Student: The target is a DinB-like domain-containing protein from Paenibacillus: MRETFVFETLGKHRSRLLKLVEECSINKRSIVPEHFNNNLHWQIGHVLVMTEQLIFGLINQNSALPVHYSKFFRSGTRPTDWEEDAPDWDLLVIQLKEQPDRIQERFQNKLEMPVKENFLKAECTEEVIISSVLHEVNHIGNISTMLKLLHV

The starting nanobody, numbered sequentially along its chain, is: QVQLVESGGGLVQAGGSLRLSCAASESLSNFRFVGWFRQAPGPEREFVATIFIRLGKTYYRNSVKGRFTISRDNAKNTVYLQMNNMKPEDTAVYYCAAQREYEPNSDEDELYWGQGTQVTVSS

Predicted complex (target, then binder):
């Protein structure tokens, strides 16, 4: 796959996610909509944390995110189980805006680099990044659906 | 500790311009980013613009792109927000906020906030 297409696709979907949540009012961020186990706050935190772990964690790079983010946003967590205040929405948004540029800066010209055995069964950095983009697109679908439900 | 002091707010007519300043009490190189947020009457504070200090990368809220420009002066430890073609919906208290640069795998997530400066755009 062309390297420019990989990074442009990552950036395009992140931009769509950010456009969807930019207008989300503060009182809607924490609502768990019908048919979901989590909320918009969790969704944006989950995309941020999982992208970081999939791309940087799997390839043995240090995370730029606070280590406690994982207990709020990793797979299997939910807002109703949080025992303290979750990381700030505005900070998550800023970190989401930066993350695609960090990925491109780190991995430009390195997409063919092999990766160790992993649960994705990815064999190189490109496959890890593509897997992360597919995960994000699924959550953009969740976010879009949540926003429609909250307008009702 | 870290102090951020905003200035440059005031009253401006629609279509006009203002420049906000955020003076930091320490070197800008100590921060990962410095940004601007705003709060109109009501409970919601919203992101406006940020600059990541090491590489100078800038990010904007979509509604201000092309009208607002964030910049910095490292010698003065100051970040600026140039606001052009202002609209009544830009009326808000504008806050400067910053995050310290911390070591990898840190648990730090603290933001330092200024006191805010009022910006009013008359129609």
């Amino acid at each position: 796959m062309r390297e420019t297409f990989v990074f442009e696709t990552l950036g395009k979907h992140r931009s769509r996610l950010l456009k969807l949540v930019e207008e989300c009012s503060i009182n809607k961020r924490s609502i768990v909509p019908e048919h979901f186990n989590n909320n918009l706050h969790w969704q944006i935190g989950h995309v941020l944390v999982m992208t970081e772990q999939l791309i940087f964690g799997l390839i043995n790079q240090n995370s730029a995110l606070p280590v406690h983010y994982s207990k709020f946003f990793r797979s299997g967590t939910r807002p109703t189980d949080w025992e303290e205040d979750a990381p700030d929405w505005d900070l998550l948004v800023i970190q989401l805006k930066e993350q695609p540029d960090r990925i491109q800066e780190r991995f430009q010209n390195k997409l063919e680099m092999p990766v160790k055995e992993n649960f994705l069964k990815a064999e190189c950095t490109e496959e890890v990044i593509i897997s992360s983009v597919l995960h994000e697109v699924n959550h953009i679908g969740n976010i879009s659906t949540m926003l429609k439900l909250l307008h009702v | 500790q870290v102090q951020l002091v905003e200035s440059g707010g005031g009253l401006v007519q629609a279509g006009g311009s203002l420049r906000l300043s955020c003076a930091a009490s320490e070197s800008l190189s100590n921060f990962r980013f410095v940004g601007w947020f705003r709060q109109a009457p009501g409970p919601e504070r919203e992101f406006v613009a940020t600059i990541f200090i090491r590489l100078g990368k800038t990010y904007y809220r979509n509604s201000v792109k092309g009208r607002f420009t964030i910049s910095r002066d490292n010698a003065k430890n100051t970040v600026y927000l140039q606001m052009n073609n202002m609209k009544p919906e830009d009326t808000a208290v504008y806050y400067c906020a910053a995050q310290r640069e911390y070591e990898p795998n840190s648990d730090e997530d603290e933001l330092y906030w200024g006191q805010g400066t009022q910006v009013t755009v008359s129609s």

Tutor: The structures and binding outcomes here are all predictions, with no experimental measurements behind them.

Student: Does Phe52Gly + Tyr59Met make the binder stick better than our reference, the starting design?

Tutor: No, predicted binding is far worse. In the reference's CDR2, Phe52 rests against target Ile94 and Glu98, while Tyr59 lies along target Lys97 and Glu98 and hydrogen-bonds to Asp101. The variant cannot be placed reliably on the target. Losing both rings probably strips away important packing, though their effects cannot be separated here.

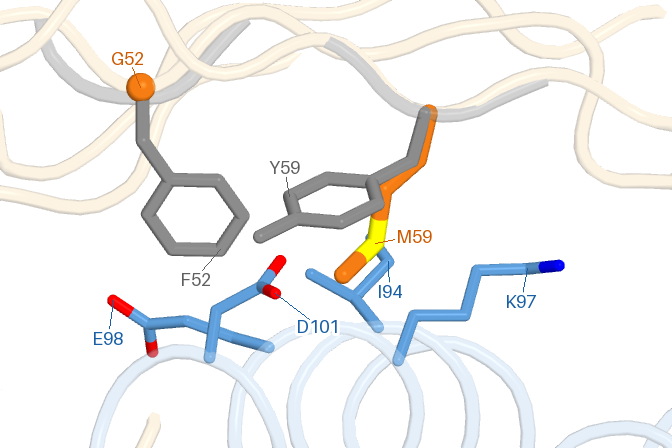
Phe52Gly + Tyr59Met is overlaid on the reference pose, with old side chains gray, new ones orange, and target Ile94, Lys97, Glu98 and Asp101 blue. Dashes in these pictures mark polar contacts in a single prediction; the text counts only contacts that most of the models share.

Student: What does Asp109Asn do to affinity?

Tutor: It lowers predicted affinity. Asp109 in CDR3 touches target Pro66 and His68 and hydrogen-bonds to the histidine. Asparagine still touches both, but bonds to target Tyr69 instead. The charged carboxylate may be the better partner for His68.

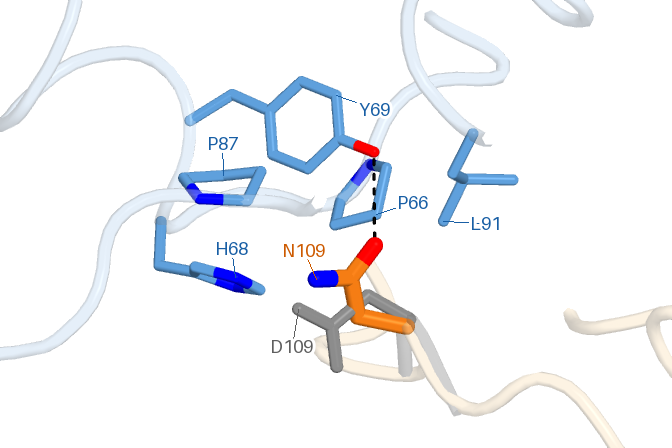
Asp109Asn is shown with target Pro66, His68 and Tyr69.

Student: Is the Pro104Glu variant a stronger binder?

Tutor: No, it is predicted to bind about as well. Pro104 in CDR3 sits against target Asn62, and glutamate keeps that contact while adding a hydrogen bond. That bond may merely replace one with water. The reference keeps proline.

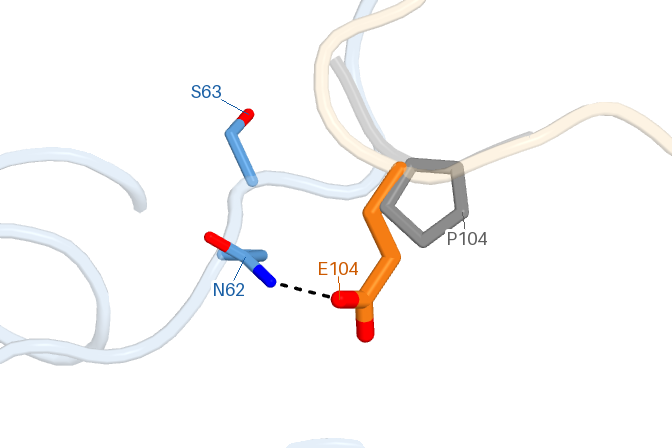
Pro104Glu is shown with target Asn62 and Ser63.

Student: Tell me if Phe52Ile compromises binding.

Tutor: Yes, modelled binding suffers. The binder's phenylalanine spans target Ile94 and Glu98, whereas isoleucine reaches only Glu98. Being hydrophobic seems insufficient here without the ring's reach.

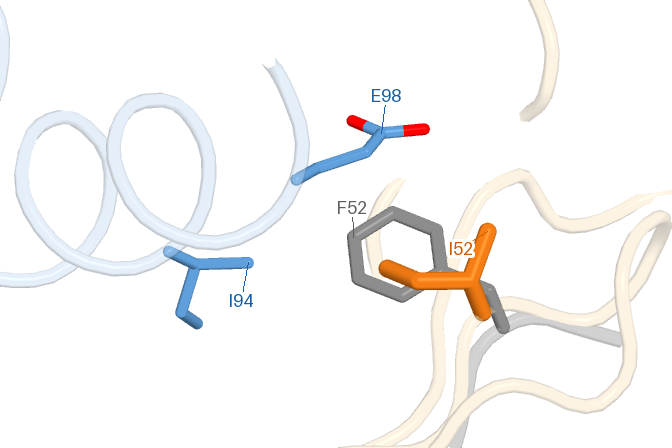
Phe52Ile is shown with target Ile94 and Glu98.

Student: Would Lys57Arg bind any differently from the reference?

Tutor: Yes, it is predicted to bind more strongly. Lys57 in CDR2 only grazes target Asp101. Arginine settles against it and forms a salt bridge with target Glu105, while the backbone of binder Tyr60 gains a hydrogen bond to target Lys97. Arginine's longer reach and broad charged tip plausibly suit this acidic stretch of helix. This variant becomes the reference.

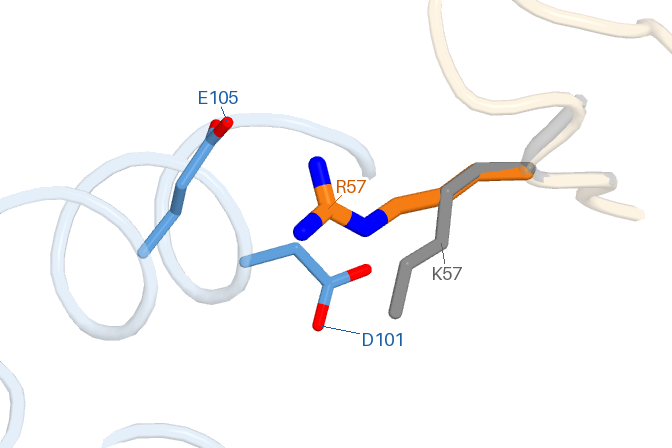
Lys57Arg is shown with target Asp101 and Glu105.

Student: Does Arg32His help the binder stick?

Tutor: No, it worsens predicted binding. Arg32 in CDR1 forms a salt bridge with target Glu98, despite the target's positive Arg102 nearby. Histidine, usually neutral, touches Glu98 and hydrogen-bonds to it instead. Binder Arg57 also loses its bridge to target Glu105, so weaker charge pairing is a likely cause.

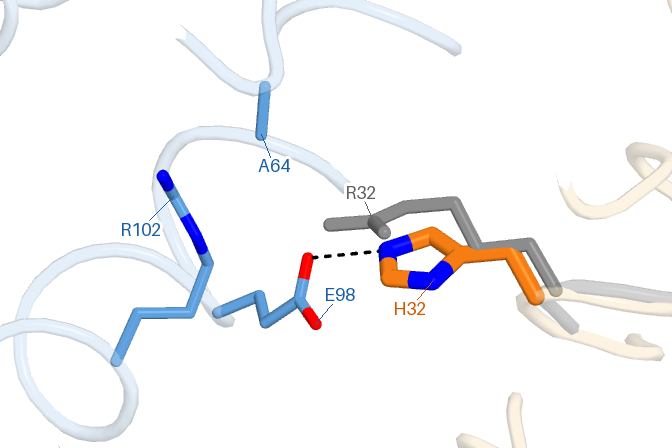
Arg32His is shown with target Ala64, Glu98 and Arg102.

Student: What does Phe33Lys + Tyr102Leu do to affinity?

Tutor: Computed affinity falls sharply. In the reference, Phe33 in CDR1 covers target Leu91 and Ile94, and Tyr102 in CDR3 touches target Ala64 and hydrogen-bonds to its backbone. No dependable bound arrangement emerges for the variant. A charge on that hydrophobic patch is probably costly, but either mutation could contribute.

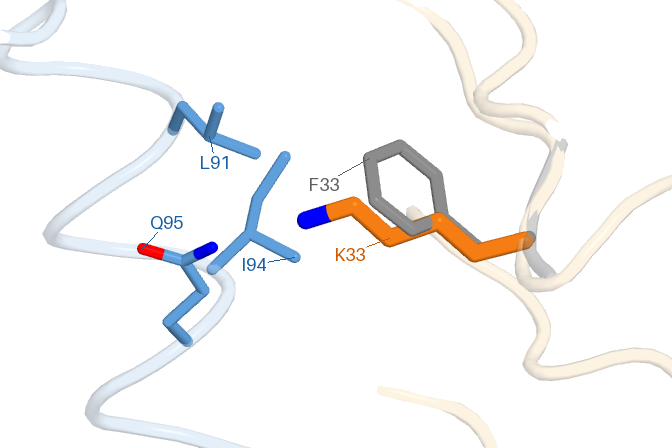
Phe33Lys is overlaid on the reference pose beside target Leu91, Ile94 and Gln95.

Student: Is the Phe52Tyr variant a stronger binder?

Tutor: No, it is predicted to be much weaker. Tyrosine adds just a hydroxyl to the ring that meets target Ile94 and Glu98, yet the binder's placement becomes uncertain. Perhaps the hydroxyl finds no room or no bonding partner, though there are no reliable contacts to confirm that.

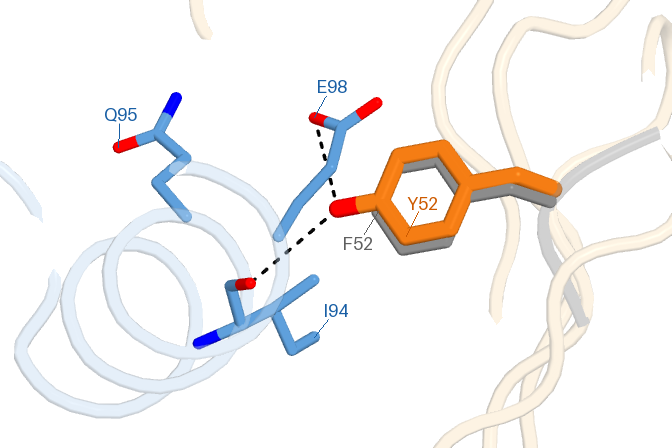
Phe52Tyr is shown with target Ile94, Gln95 and Glu98.

Student: Tell me if Arg57Gly compromises binding.

Tutor: Yes, binding is expected to weaken. Glycine gives up arginine's hold on target Asp101 and Glu105, and binder Phe47 and Tyr59 lose some packing too. Binder Leu55 picks up contacts with target Arg102 and Glu105, apparently without making up the loss.

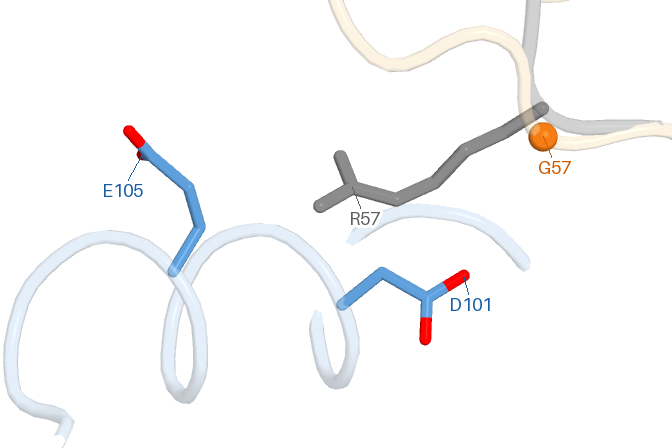
Arg57Gly is shown with target Asp101 and Glu105.

Student: Would Tyr102Trp bind any differently from the reference?

Tutor: Yes, more weakly, according to the prediction. The binder's tyrosine hydrogen-bonds to the backbone of target Ala64. Tryptophan loses that bond while spreading across target Ala64, Leu65 and Pro66. Its bulk may fit this loop poorly despite the wider contact.

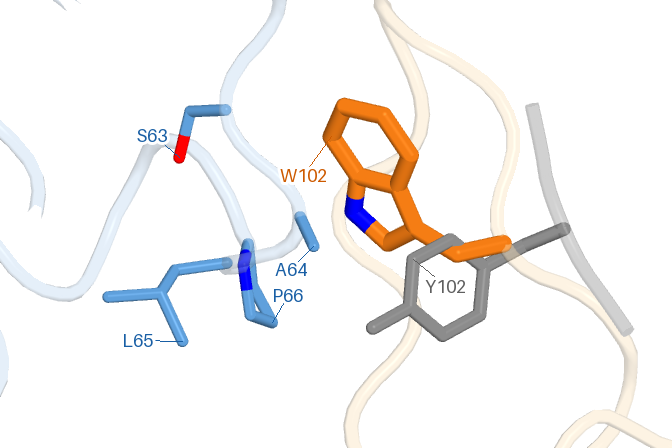
Tyr102Trp is shown with target Ser63, Ala64, Leu65 and Pro66.

Student: Does Phe52Asn + Asp107Trp make the binder stick better?

Tutor: No, predicted binding is much worse, with no trustworthy placement. The pair removes the ring against target Ile94 and Glu98, along with a CDR3 aspartate that hydrogen-bonds to target His68 and to the backbone of Val67 and His68. The other mutations at binder position 52 make that loss a suspect, but the bulky tryptophan may also hurt.

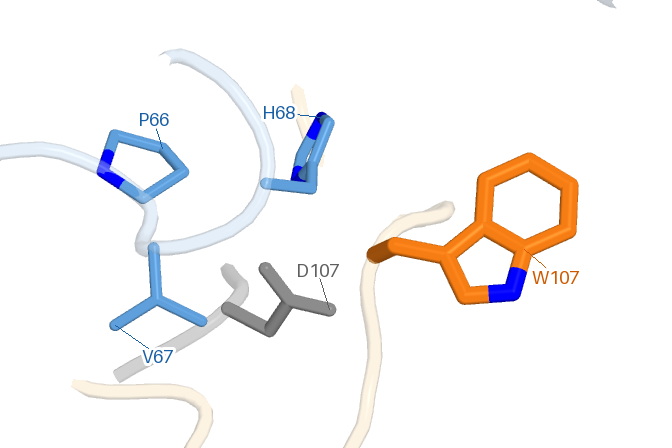
Asp107Trp is overlaid on the reference pose beside target Pro66, Val67 and His68.

Student: What does Arg57Leu do to affinity?

Tutor: It greatly lowers predicted affinity. Leucine still touches target Asp101 but cannot form arginine's salt bridge with Glu105. A greasy side chain may shield these acids from water without balancing their charge, which could explain why it fares worse than glycine.

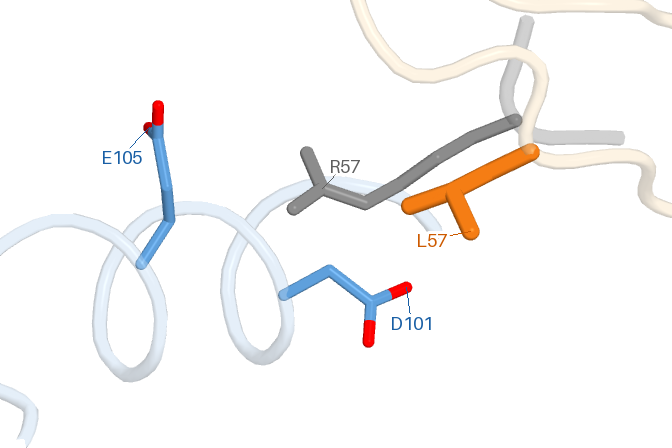
Arg57Leu is shown with target Asp101 and Glu105.

Student: Is the Ser106Thr + Asp107Pro variant a stronger binder?

Tutor: No, it is modelled as weaker. Ser106 in CDR3 shares a backbone-to-backbone hydrogen bond with target Val67, whereas threonine makes no lasting contact. Proline trades the aspartate's bonds to target Val67 and His68 for contact with Ala64 and Pro66, and binder Tyr102 and Pro104 lose contacts too. Proline is rigid and lacks a backbone NH, so it may reshape the loop, though threonine could share the blame.

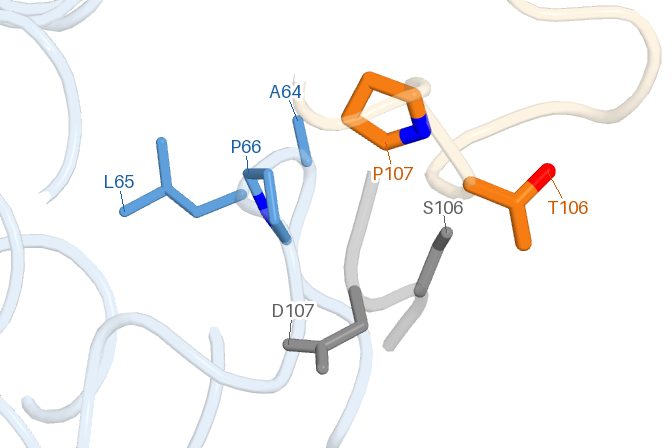
Ser106Thr + Asp107Pro is shown with target Ala64, Leu65 and Pro66, with the old binder overlaid on the new pose.

Student: Tell me if Gln99Asn + Tyr102Ser compromises binding.

Tutor: It doesn't; predicted binding strengthens. Gln99 in CDR3 only brushes target Leu91, whereas asparagine nestles against it, joined by binder Leu111. Serine gives up the tyrosine's contacts with target Ala64, so those appear dispensable. Closer packing around Leu91 may outweigh their loss, or a smaller residue may let CDR3 settle, but neither mutation can be credited alone. Both join Arg57 in the reference.

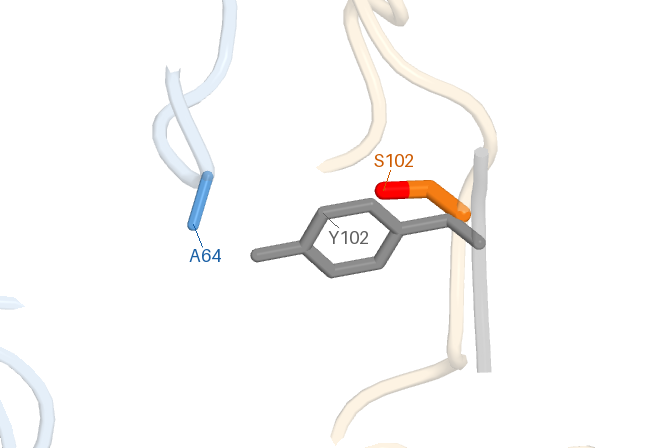
Tyr102Ser is shown with target Ala64.

Student: Would Arg57Lys + Ser106Thr bind any differently from that reference?

Tutor: Yes, it is predicted to bind far more weakly. In this reference, binder Arg57 forms salt bridges with target Glu98 and Glu105, while lysine pairs with Asp101 instead. Threonine loses the serine's backbone bond to target Val67 and only skims Pro66. Both losses echo earlier variants, although their shares are unknown.

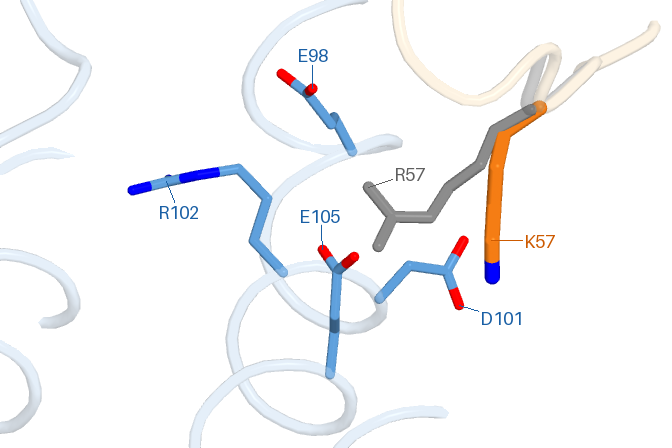
Arg57Lys is shown with target Glu98, Asp101, Arg102 and Glu105.

Student: Which design comes out best overall?

Tutor: The one carrying Lys57Arg + Gln99Asn + Tyr102Ser, which is predicted to bind far better than the start and has a confidently modelled interface: QVQLVESGGGLVQAGGSLRLSCAASESLSNFRFVGWFRQAPGPEREFVATIFIRLGRTYYRNSVKGRFTISRDNAKNTVYLQMNNMKPEDTAVYYCAANRESEPNSDEDELYWGQGTQVTVSS

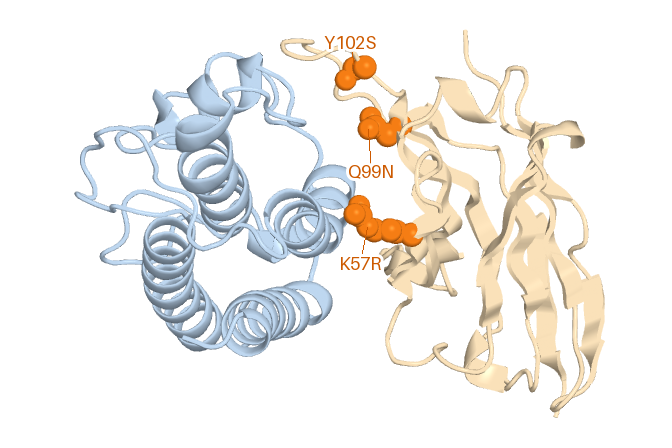
The final complex shows the target in pale blue and the binder in pale orange, with Lys57Arg + Gln99Asn + Tyr102Ser as orange spheres.

Student: What does this target want from a binder?

Tutor: The predictions favor aromatic packing along the target helix from Asp90 to Glu98, supplied by binder Phe33, Phe52 and Tyr59, alongside the untested framework residues Phe37 and Phe47. At position 52, phenylalanine beats both isoleucine and tyrosine. They also favor arginines at binder positions 32 and 57, facing target Glu98 and Glu105.

In the binder's CDR3, they favor Ser106 bonding to the backbone of target Val67, Asp107 and Asp109 bonding to target His68, and the smaller pair of Asn99 and Ser102, with Asn99 and Leu111 against target Leu91.

They argue against removing the binder's positive charge near the acidic helix, neutralizing its Asp109 or enlarging its position 102 to tryptophan. Lysine at binder position 33, threonine at 106, and proline or tryptophan at 107 also look risky, though that evidence comes only from paired mutations.